The only histidine in this ferredoxin from Actinomycetes sits in a loop between two glycines. Around it, an arginine, a small hydrophobic patch and a pair of acidic residues made up the site facing an antibody Fv.

Target sequence: MSLGIEISEKCSGHGRCYVLEPGLFEPDDEGYAVALRTAVTGEADCASARRAATACPEGAILLTEVG

Starting Fv: VH: EVQLVESGGGLVKPGGSLRLSCAASGFTFSKYWMSWVRQTPEKRLEWVATISPGGGETYFPDSVQGRFTISRDNAKNSLYLQMNSLRAEDTAVYYCARNLRGGLDRVIRSWGQGTTVTVSS VL: DIVMTQTPLSLSVTPGQPASISCKSSQSVVDEYGLNKLNWYLQKPGQSPQLLIYLALVRASGVPDRFSGSGSGTDFTLKISRVEAEDVGVYYCLQNLEYPLTFGGGTKVEIK

Predicted starting complex, target first:
Amino acid sequence: MSLGIEISEKCSGHGRCYVLEPGLFEPDDEGYAVALRTAVTGEADCASARRAATACPEGAILLTEVG
Amino acid sequence: EVQLVESGGGLVKPGGSLRLSCAASGFTFSKYWMSWVRQTPEKRLEWVATISPGGGETYFPDSVQGRFTISRDNAKNSLYLQMNSLRAEDTAVYYCARNLRGGLDRVIRSWGQGTTVTVSS
Amino acid sequence: DIVMTQTPLSLSVTPGQPASISCKSSQSVVDEYGLNKLNWYLQKPGQSPQLLIYLALVRASGVPDRFSGSGSGTDFTLKISRVEAEDVGVYYCLQNLEYPLTFGGGTKVEIK
């Protein structure tokens, strides 16, 4: 299973995703989340991406199932 | 590049008033929370005031509440601190600072060079 | 008000050796999202303070990876894995969970 990762315009910079999942997300210069990868594969990385998306207060992390 | 330049510091007698200014550039000033932080001669840092991007929310510690007013002019990219009823303990270097935005809007990110205020008889 | 206590007050370090600075708050600085609202700043001689760490553990842009933050709740640590000459100055923690925002008293780091 693969998940595509996007950060939407709704990001308000709370920082929860990159504190919880620093392997997938990092802050930009303004503290807004940036995805380190545009897609992840495998159960562990997909679970991490889903945790980050659930934890985001604004729902700014968008996950798209691929294939 | 973010730039914050403070001015208006000087020597003033106890009970006097002084108005500090901060000229901002290198970012969209009207989108950011702004703060004043002072550093005493003993090198302690003390938060002094914070103002919202629109100017409608302001916050102060008890030590300056009622004596200091923070304001901004978004058309001029300028931040101000009006200091009244000054006391010797207000002697400090005053820094203008830009906070981050959003949920991190209490994170003081970028600091100016400071302007010195001395309150002395 | 949340009181922030830093230890030690000063620290003399041989170049290349690690350094560790403690910051303790009088009450929890954890927000409603479970994030620690704790920042670290460095003021180098003759300069303004600069942000090193926010959210207790996130390095600000441009900060070398030899700086790391850790801790939660009320007990926080800034570590420098190998101190360099450019790291001298005064380090401050700041809680930004609630107003008034409050700084620790500072820790001076110097090279011996």

Every structure and binding outcome here came from computation rather than experiment. Numbering is sequential along each chain, and antibody residues are marked VH or VL. Each step mutated the parent, meaning the best design up to then.

## Step 1: VH 54 and 105, VL 56 and 58

The binder with VH G54E, VH D105H, VL A56G and VL V58L was predicted to underperform the parent. Only VL V58, in CDR-L2, had made steady contact, resting against target Y18 and P27. Leucine may have fitted that patch less well, but the variant had no reliable pose in which to check.

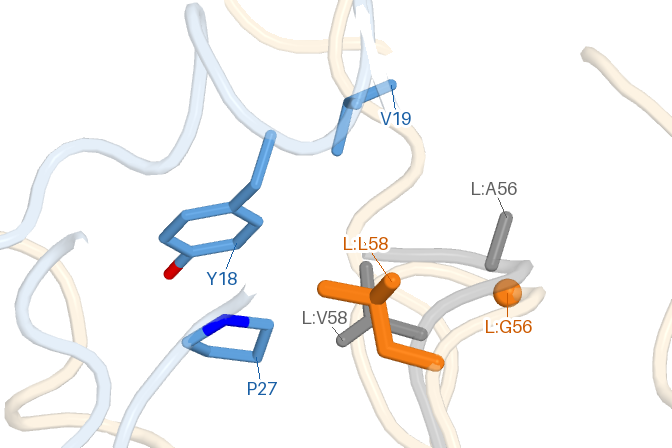
VL V58L and A56G near target Y18, V19 and P27, with old side chains gray, new ones orange and target residues blue. Here and below, any dashes link polar atoms that lie close in one sampled model; the discussion ignores those that don't recur across predictions.

## Step 2: VH 100, VL 33 and 61

Predicted affinity fell after VH L100N, VL Y33E and VL S61K. VH L100 had packed against target E30, the VL Y33 ring had lain against target H14 and P57, and VL S61 had hydrogen-bonded to target D29. No dependable pose emerged. Trading two packing side chains for polar ones was a plausible cause.

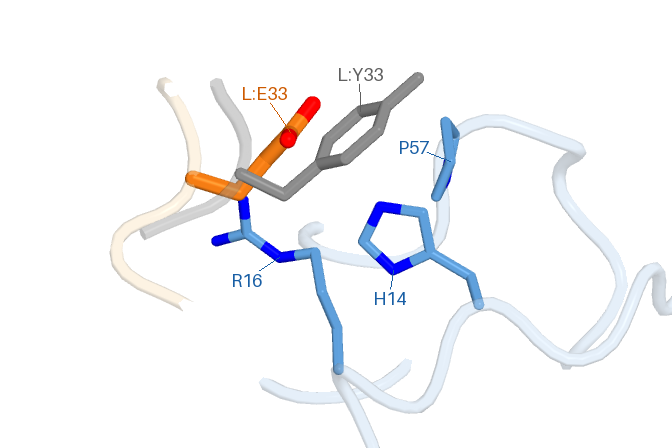
VL Y33E beside target H14, R16 and P57.

## Step 3: VH 54, 100 and 105, VL 35

With VH G54K, VH L100A, VH D105S and VL L35V, affinity was expected to decrease. Both leucines had touched the target, VH L100 at E30 and VL L35 at R16 and V19. Shorter replacements may have left gaps, although the complex was too uncertain to tell. The starting design remained the parent.

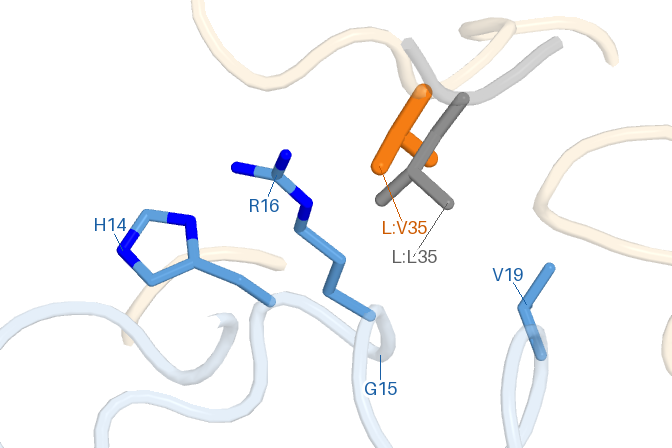
VL L35V with target H14, G15, R16 and V19.

## Step 4: VH 102 and 103, VL 34 and 35

The binder with VH G102A, VH G103S, VL G34D and VL L35S was predicted to outbind the parent. In CDR-H3, VH A102 packed against target S12, which glycine had only grazed. VH S103 kept the backbone hydrogen bond to S12 and added packing and hydrogen bonds with target S12 and H14. Small side chains apparently filled space that the glycines had left empty.

In CDR-L1, VL S35 exchanged leucine's packing for a hydrogen bond to target R16, and VL D34 gained a backbone hydrogen bond to that arginine. All four mutations were carried forward, sharing the credit.

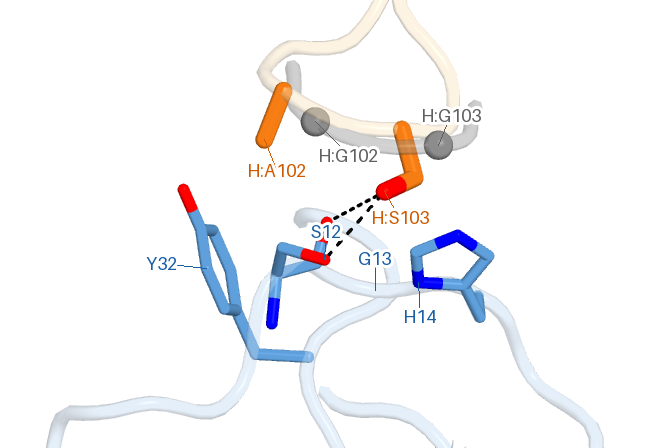
VH G103S and G102A beside target S12, G13, H14 and Y32.

## Step 5: VH 101 and 109, VL 35 and 57

Modelled affinity dropped sharply after VH R101Y, VH R109N, VL S35Q and VL L57N, and no convincing pose remained. The arginines had only brushed the target, but removing them took positive charge away from its acidic loop. The serine that bonded to target R16 and the leucine covering target V19 also went, leaving several possible causes.

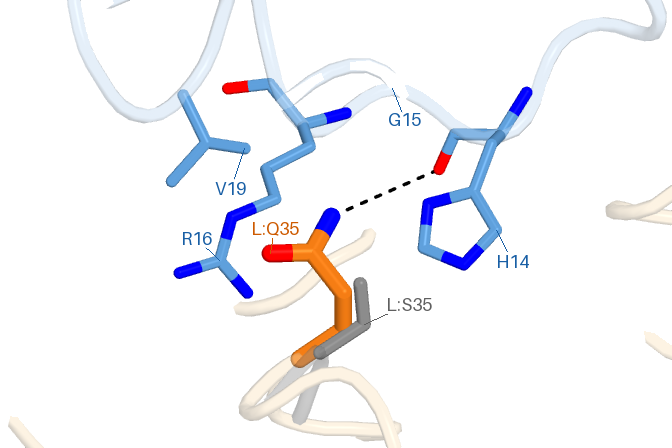
VL S35Q near target H14, G15, R16 and V19.

## Step 6: VH 56, 100 and 101

With VH G56D, VH L100Y and VH R101K, affinity was expected to increase. VH Y100 packed against target E30 as leucine had, VH K101 stayed marginal, and VH D56 made no steady contact. The clearest change lay elsewhere: VH R109 replaced VH R98 as the salt-bridge partner of E30 and hydrogen-bonded to the backbone of target D29. That rearrangement may have brought the gain, and all three mutations entered the parent.

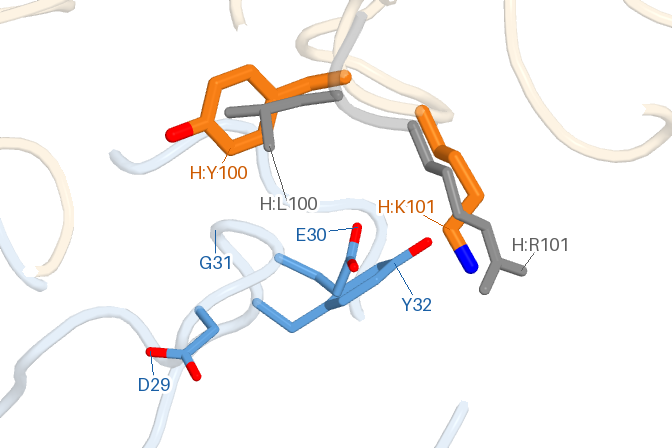
VH L100Y and R101K with target D29, E30, G31 and Y32.

## Step 7: VH 109

The binder with VH R109E was predicted to fall far short of the parent and could not be placed reliably. Arginine had bonded to both target D29 and E30. Glutamate could replace neither interaction and would probably repel both residues, suggesting that positive charge mattered here.

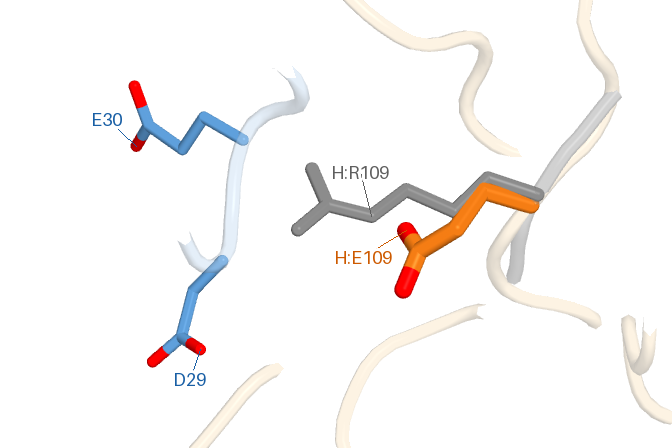
VH R109E next to target D29 and E30.

## Step 8: VH 103 and 109, VL 33 and 57

Computed affinity was greatly reduced after VH S103R, VH R109Y, VL Y33H and VL L57P. Without a trustworthy pose, only the old contacts offered clues. Arginine was probably too bulky for serine's niche at target S12 and H14, and tyrosine could not form the salt bridge to target E30. The VL mutations also altered side chains that had covered target H14, P57 and V19.

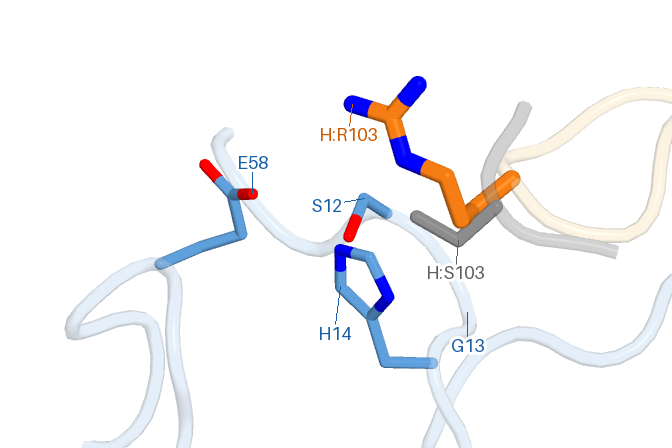
VH S103R among target S12, G13, H14 and E58.

## Step 9: VL 54

With VL Y54R, a large decrease in affinity was expected. This framework tyrosine had only skimmed target Y18, P27 and G31, whereas arginine packed against Y18 and hydrogen-bonded to it. However, VH L104 lost contact with target G13, and VL V58 with target P27. The new bond seemingly came at the expense of the surrounding fit.

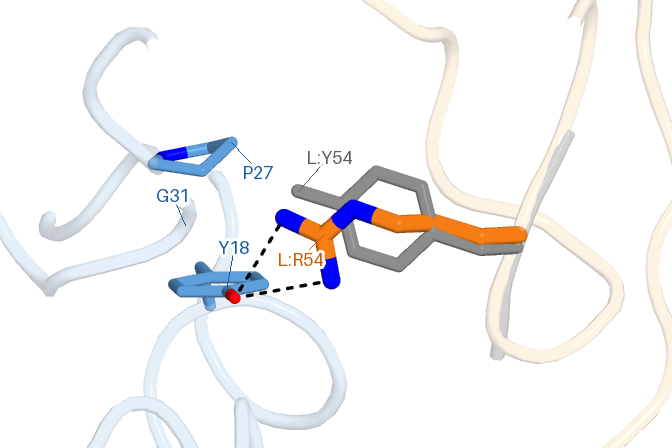
VL Y54R near target Y18, P27 and G31.

## Step 10: VH 102 and 103, VL 35

The binder with VH A102G, VH S103G and VL S35L was predicted to underperform the parent badly. These reversions removed the side-chain contacts with target S12 and H14, and VL D34 lost its bond to target R16. Leucine again packed against target R16 and V19, and VH R98 rejoined target E30, but this did not compensate. The result supported the three reverted residues as a group.

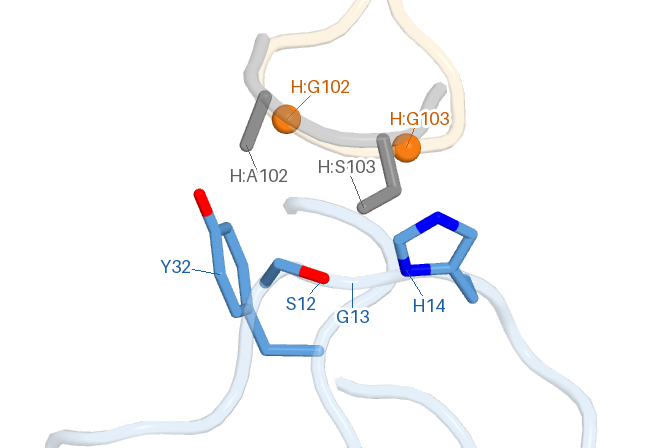
VH S103G and A102G beside target S12, G13, H14 and Y32.

## Step 11: VL 96

Predicted affinity fell steeply after VL N96D. Neither residue at this CDR-L3 position made steady contact with the target, so the contacts did not explain the loss.

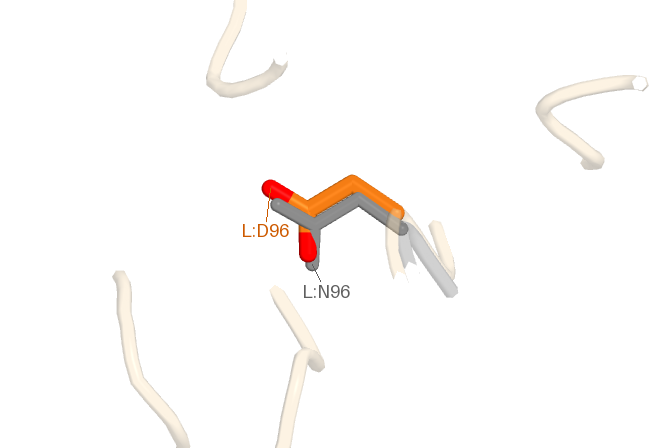
VL N96D, with no target residue close enough to draw.

## Step 12: VH 100 and 109, VL 55 and 61

With VH Y100F, VH R109N, VL L55S and VL S61F, affinity was expected to decrease greatly. The mutations removed the arginine paired with target E30, the serine hydroxyl bonded to target D29 and a leucine lying on target V19. No credible pose was found, and the milder loss of the VH Y100 hydroxyl could not be judged separately.

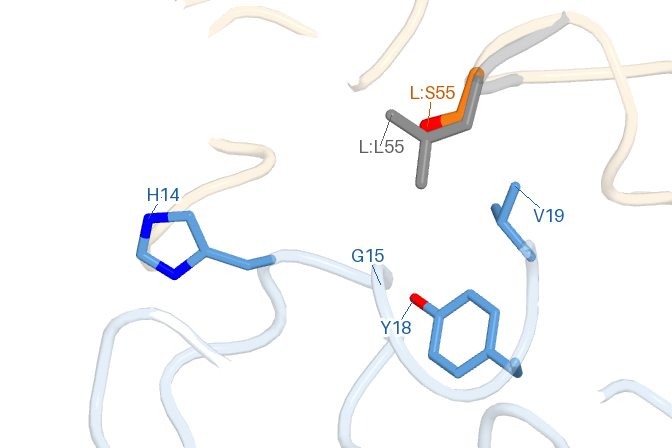
VL L55S, laid onto the parent's pose, with target H14, G15, Y18 and V19.

## Step 13: VH 100, 103 and 104, VL 57

The binder with VH Y100N, VH S103G, VH L104R and VL L57K was predicted to be much weaker than the parent, and its placement was uncertain. VH L104 had nestled against target G13 and G31, and VL L57 against target V19. Long, charged side chains probably suited neither surface, while the other mutations trimmed residues touching target E30, S12 and H14.

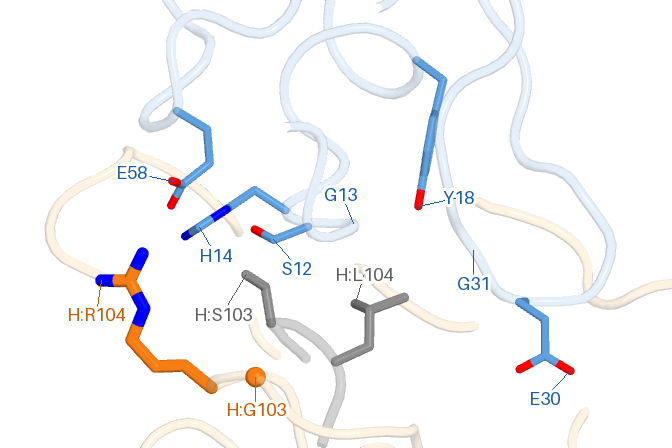
VH S103G and L104R, laid onto the parent's pose, near target S12, G13, H14, E30 and G31.

## Step 14: VH 32, VL 34, 35 and 61

Modelled affinity was far lower after VH Y32H, VL D34S, VL S35D and VL S61D. VL D35 formed a salt bridge with target R16, and VL S34 kept the backbone bond there. But VH H32 lost tyrosine's hydrogen bond to target E30, and VL D61 put a negative charge beside target D29 where serine had hydrogen-bonded. Those costs at the acidic loop may have outweighed the new bridge.

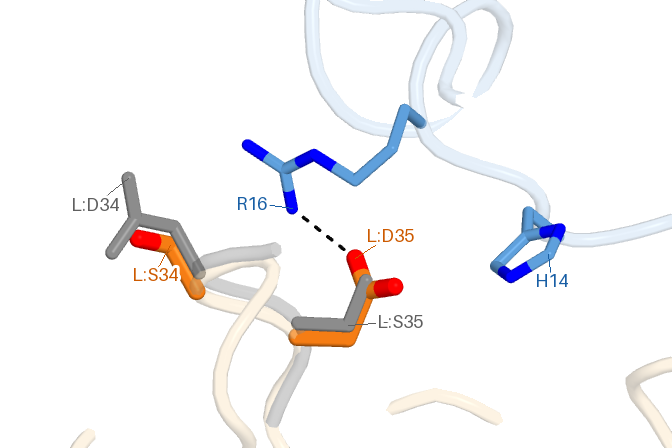
VL S35D and D34S beside target H14 and R16.

## Step 15: VH 100

With VH Y100R, affinity was expected to drop markedly, and the pose became unreliable. Arginine might seem a natural partner for target E30, but tyrosine had packed against that residue, and VH R109 already supplied a countercharge. The position apparently needed packing more than charge.

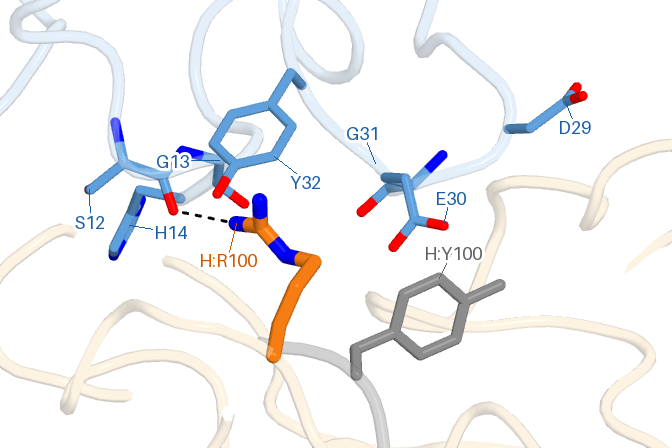
VH Y100R near target S12, H14, D29, E30 and Y32.

## Step 16: VL 35

The binder with VL S35F was predicted to trail the parent by a wide margin and had no well-defined pose. Phenylalanine could not make serine's hydrogen bond to target R16, and its rigid ring may have crowded the helix carrying that arginine.

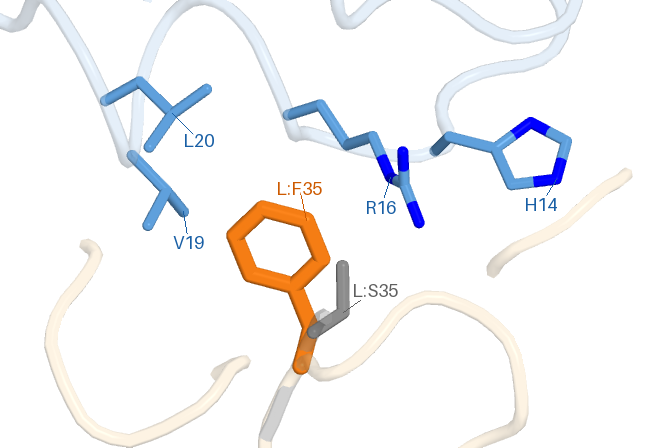
VL S35F with target H14, R16, V19 and L20.

## Step 17: VH 31

Predicted affinity improved after VH K31D. Neither lysine nor aspartate at this CDR-H1 position touched the target steadily, so the contacts left the gain unexplained. The mutation was carried forward.

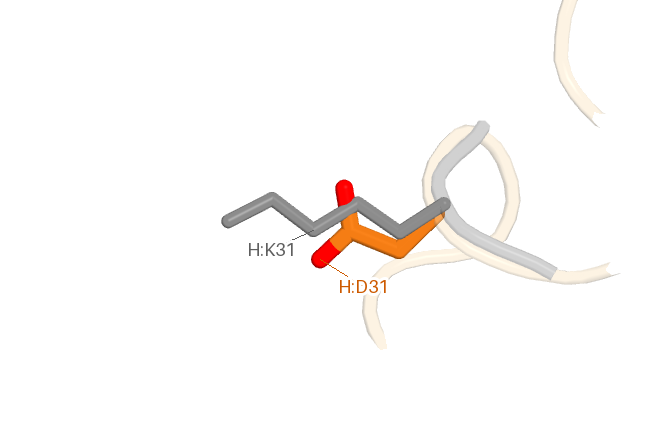
VH K31D, with no target residue near enough to show.

## Step 18: VL 33

With VL Y33N, a steep decrease in affinity was expected. Asparagine kept the backbone bond to target R16 and still touched target P57, but it hydrogen-bonded to target H14 instead of packing against it. Tyrosine's broad ring was probably worth more than that bond.

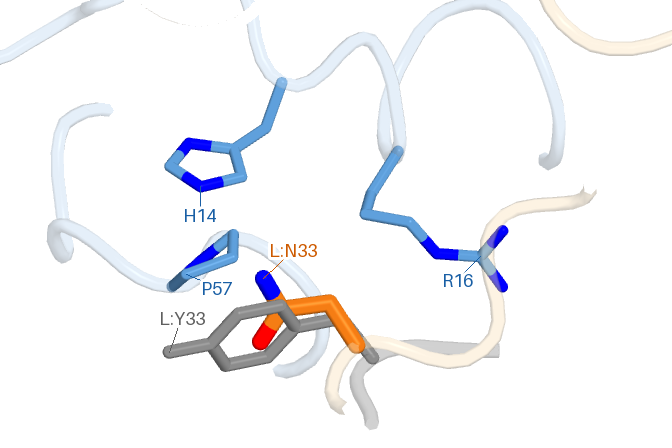
VL Y33N beside target H14, R16 and P57.

## The final design and its target

The best design came from step 17 and carried VH K31D, G56D, L100Y, R101K, G102A and G103S, plus VL G34D and L35S. It was predicted to bind far better than the start, with moderate confidence in its modelled interface.

Final Fv: VH: EVQLVESGGGLVKPGGSLRLSCAASGFTFSDYWMSWVRQTPEKRLEWVATISPGGDETYFPDSVQGRFTISRDNAKNSLYLQMNSLRAEDTAVYYCARNYKASLDRVIRSWGQGTTVTVSS VL: DIVMTQTPLSLSVTPGQPASISCKSSQSVVDEYDSNKLNWYLQKPGQSPQLLIYLALVRASGVPDRFSGSGSGTDFTLKISRVEAEDVGVYYCLQNLEYPLTFGGGTKVEIK

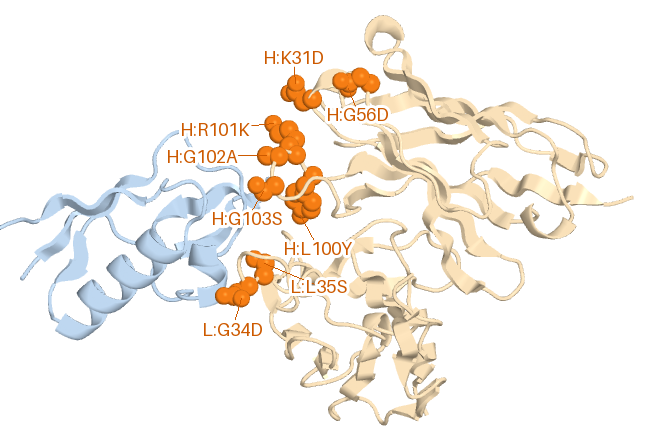
The whole final complex, with the target pale blue, the binder pale orange and side chains that differ from the start as orange spheres.

Around target S12 and H14, the predictions favored small side chains, alanine at VH 102 and serine at VH 103, with tyrosine at VL 33 covering target H14 and P57. Near target R16, they favored a backbone bond from VL D34 and serine at VL 35, although that serine's own bond was not evident in the final model.

At target D29 and E30, they favored arginine at VH 109, tyrosines at VH 32 and 100, and serine at VL 61. Hydrophobic side chains completed the modelled interface: VH L104 on target G13 and G31, and VL L55, L57 and V58 on the patch of target Y18, V19 and P27. Those hydrophobic positions were only varied alongside others, so their individual importance was less certain.

The predictions argued against negative charge facing the acidic loop, a bulky ring at VL 35, arginine at VH 100 or VL 54, and aspartate at VL 96. They also disfavored gaining a hydrogen bond at the cost of established packing.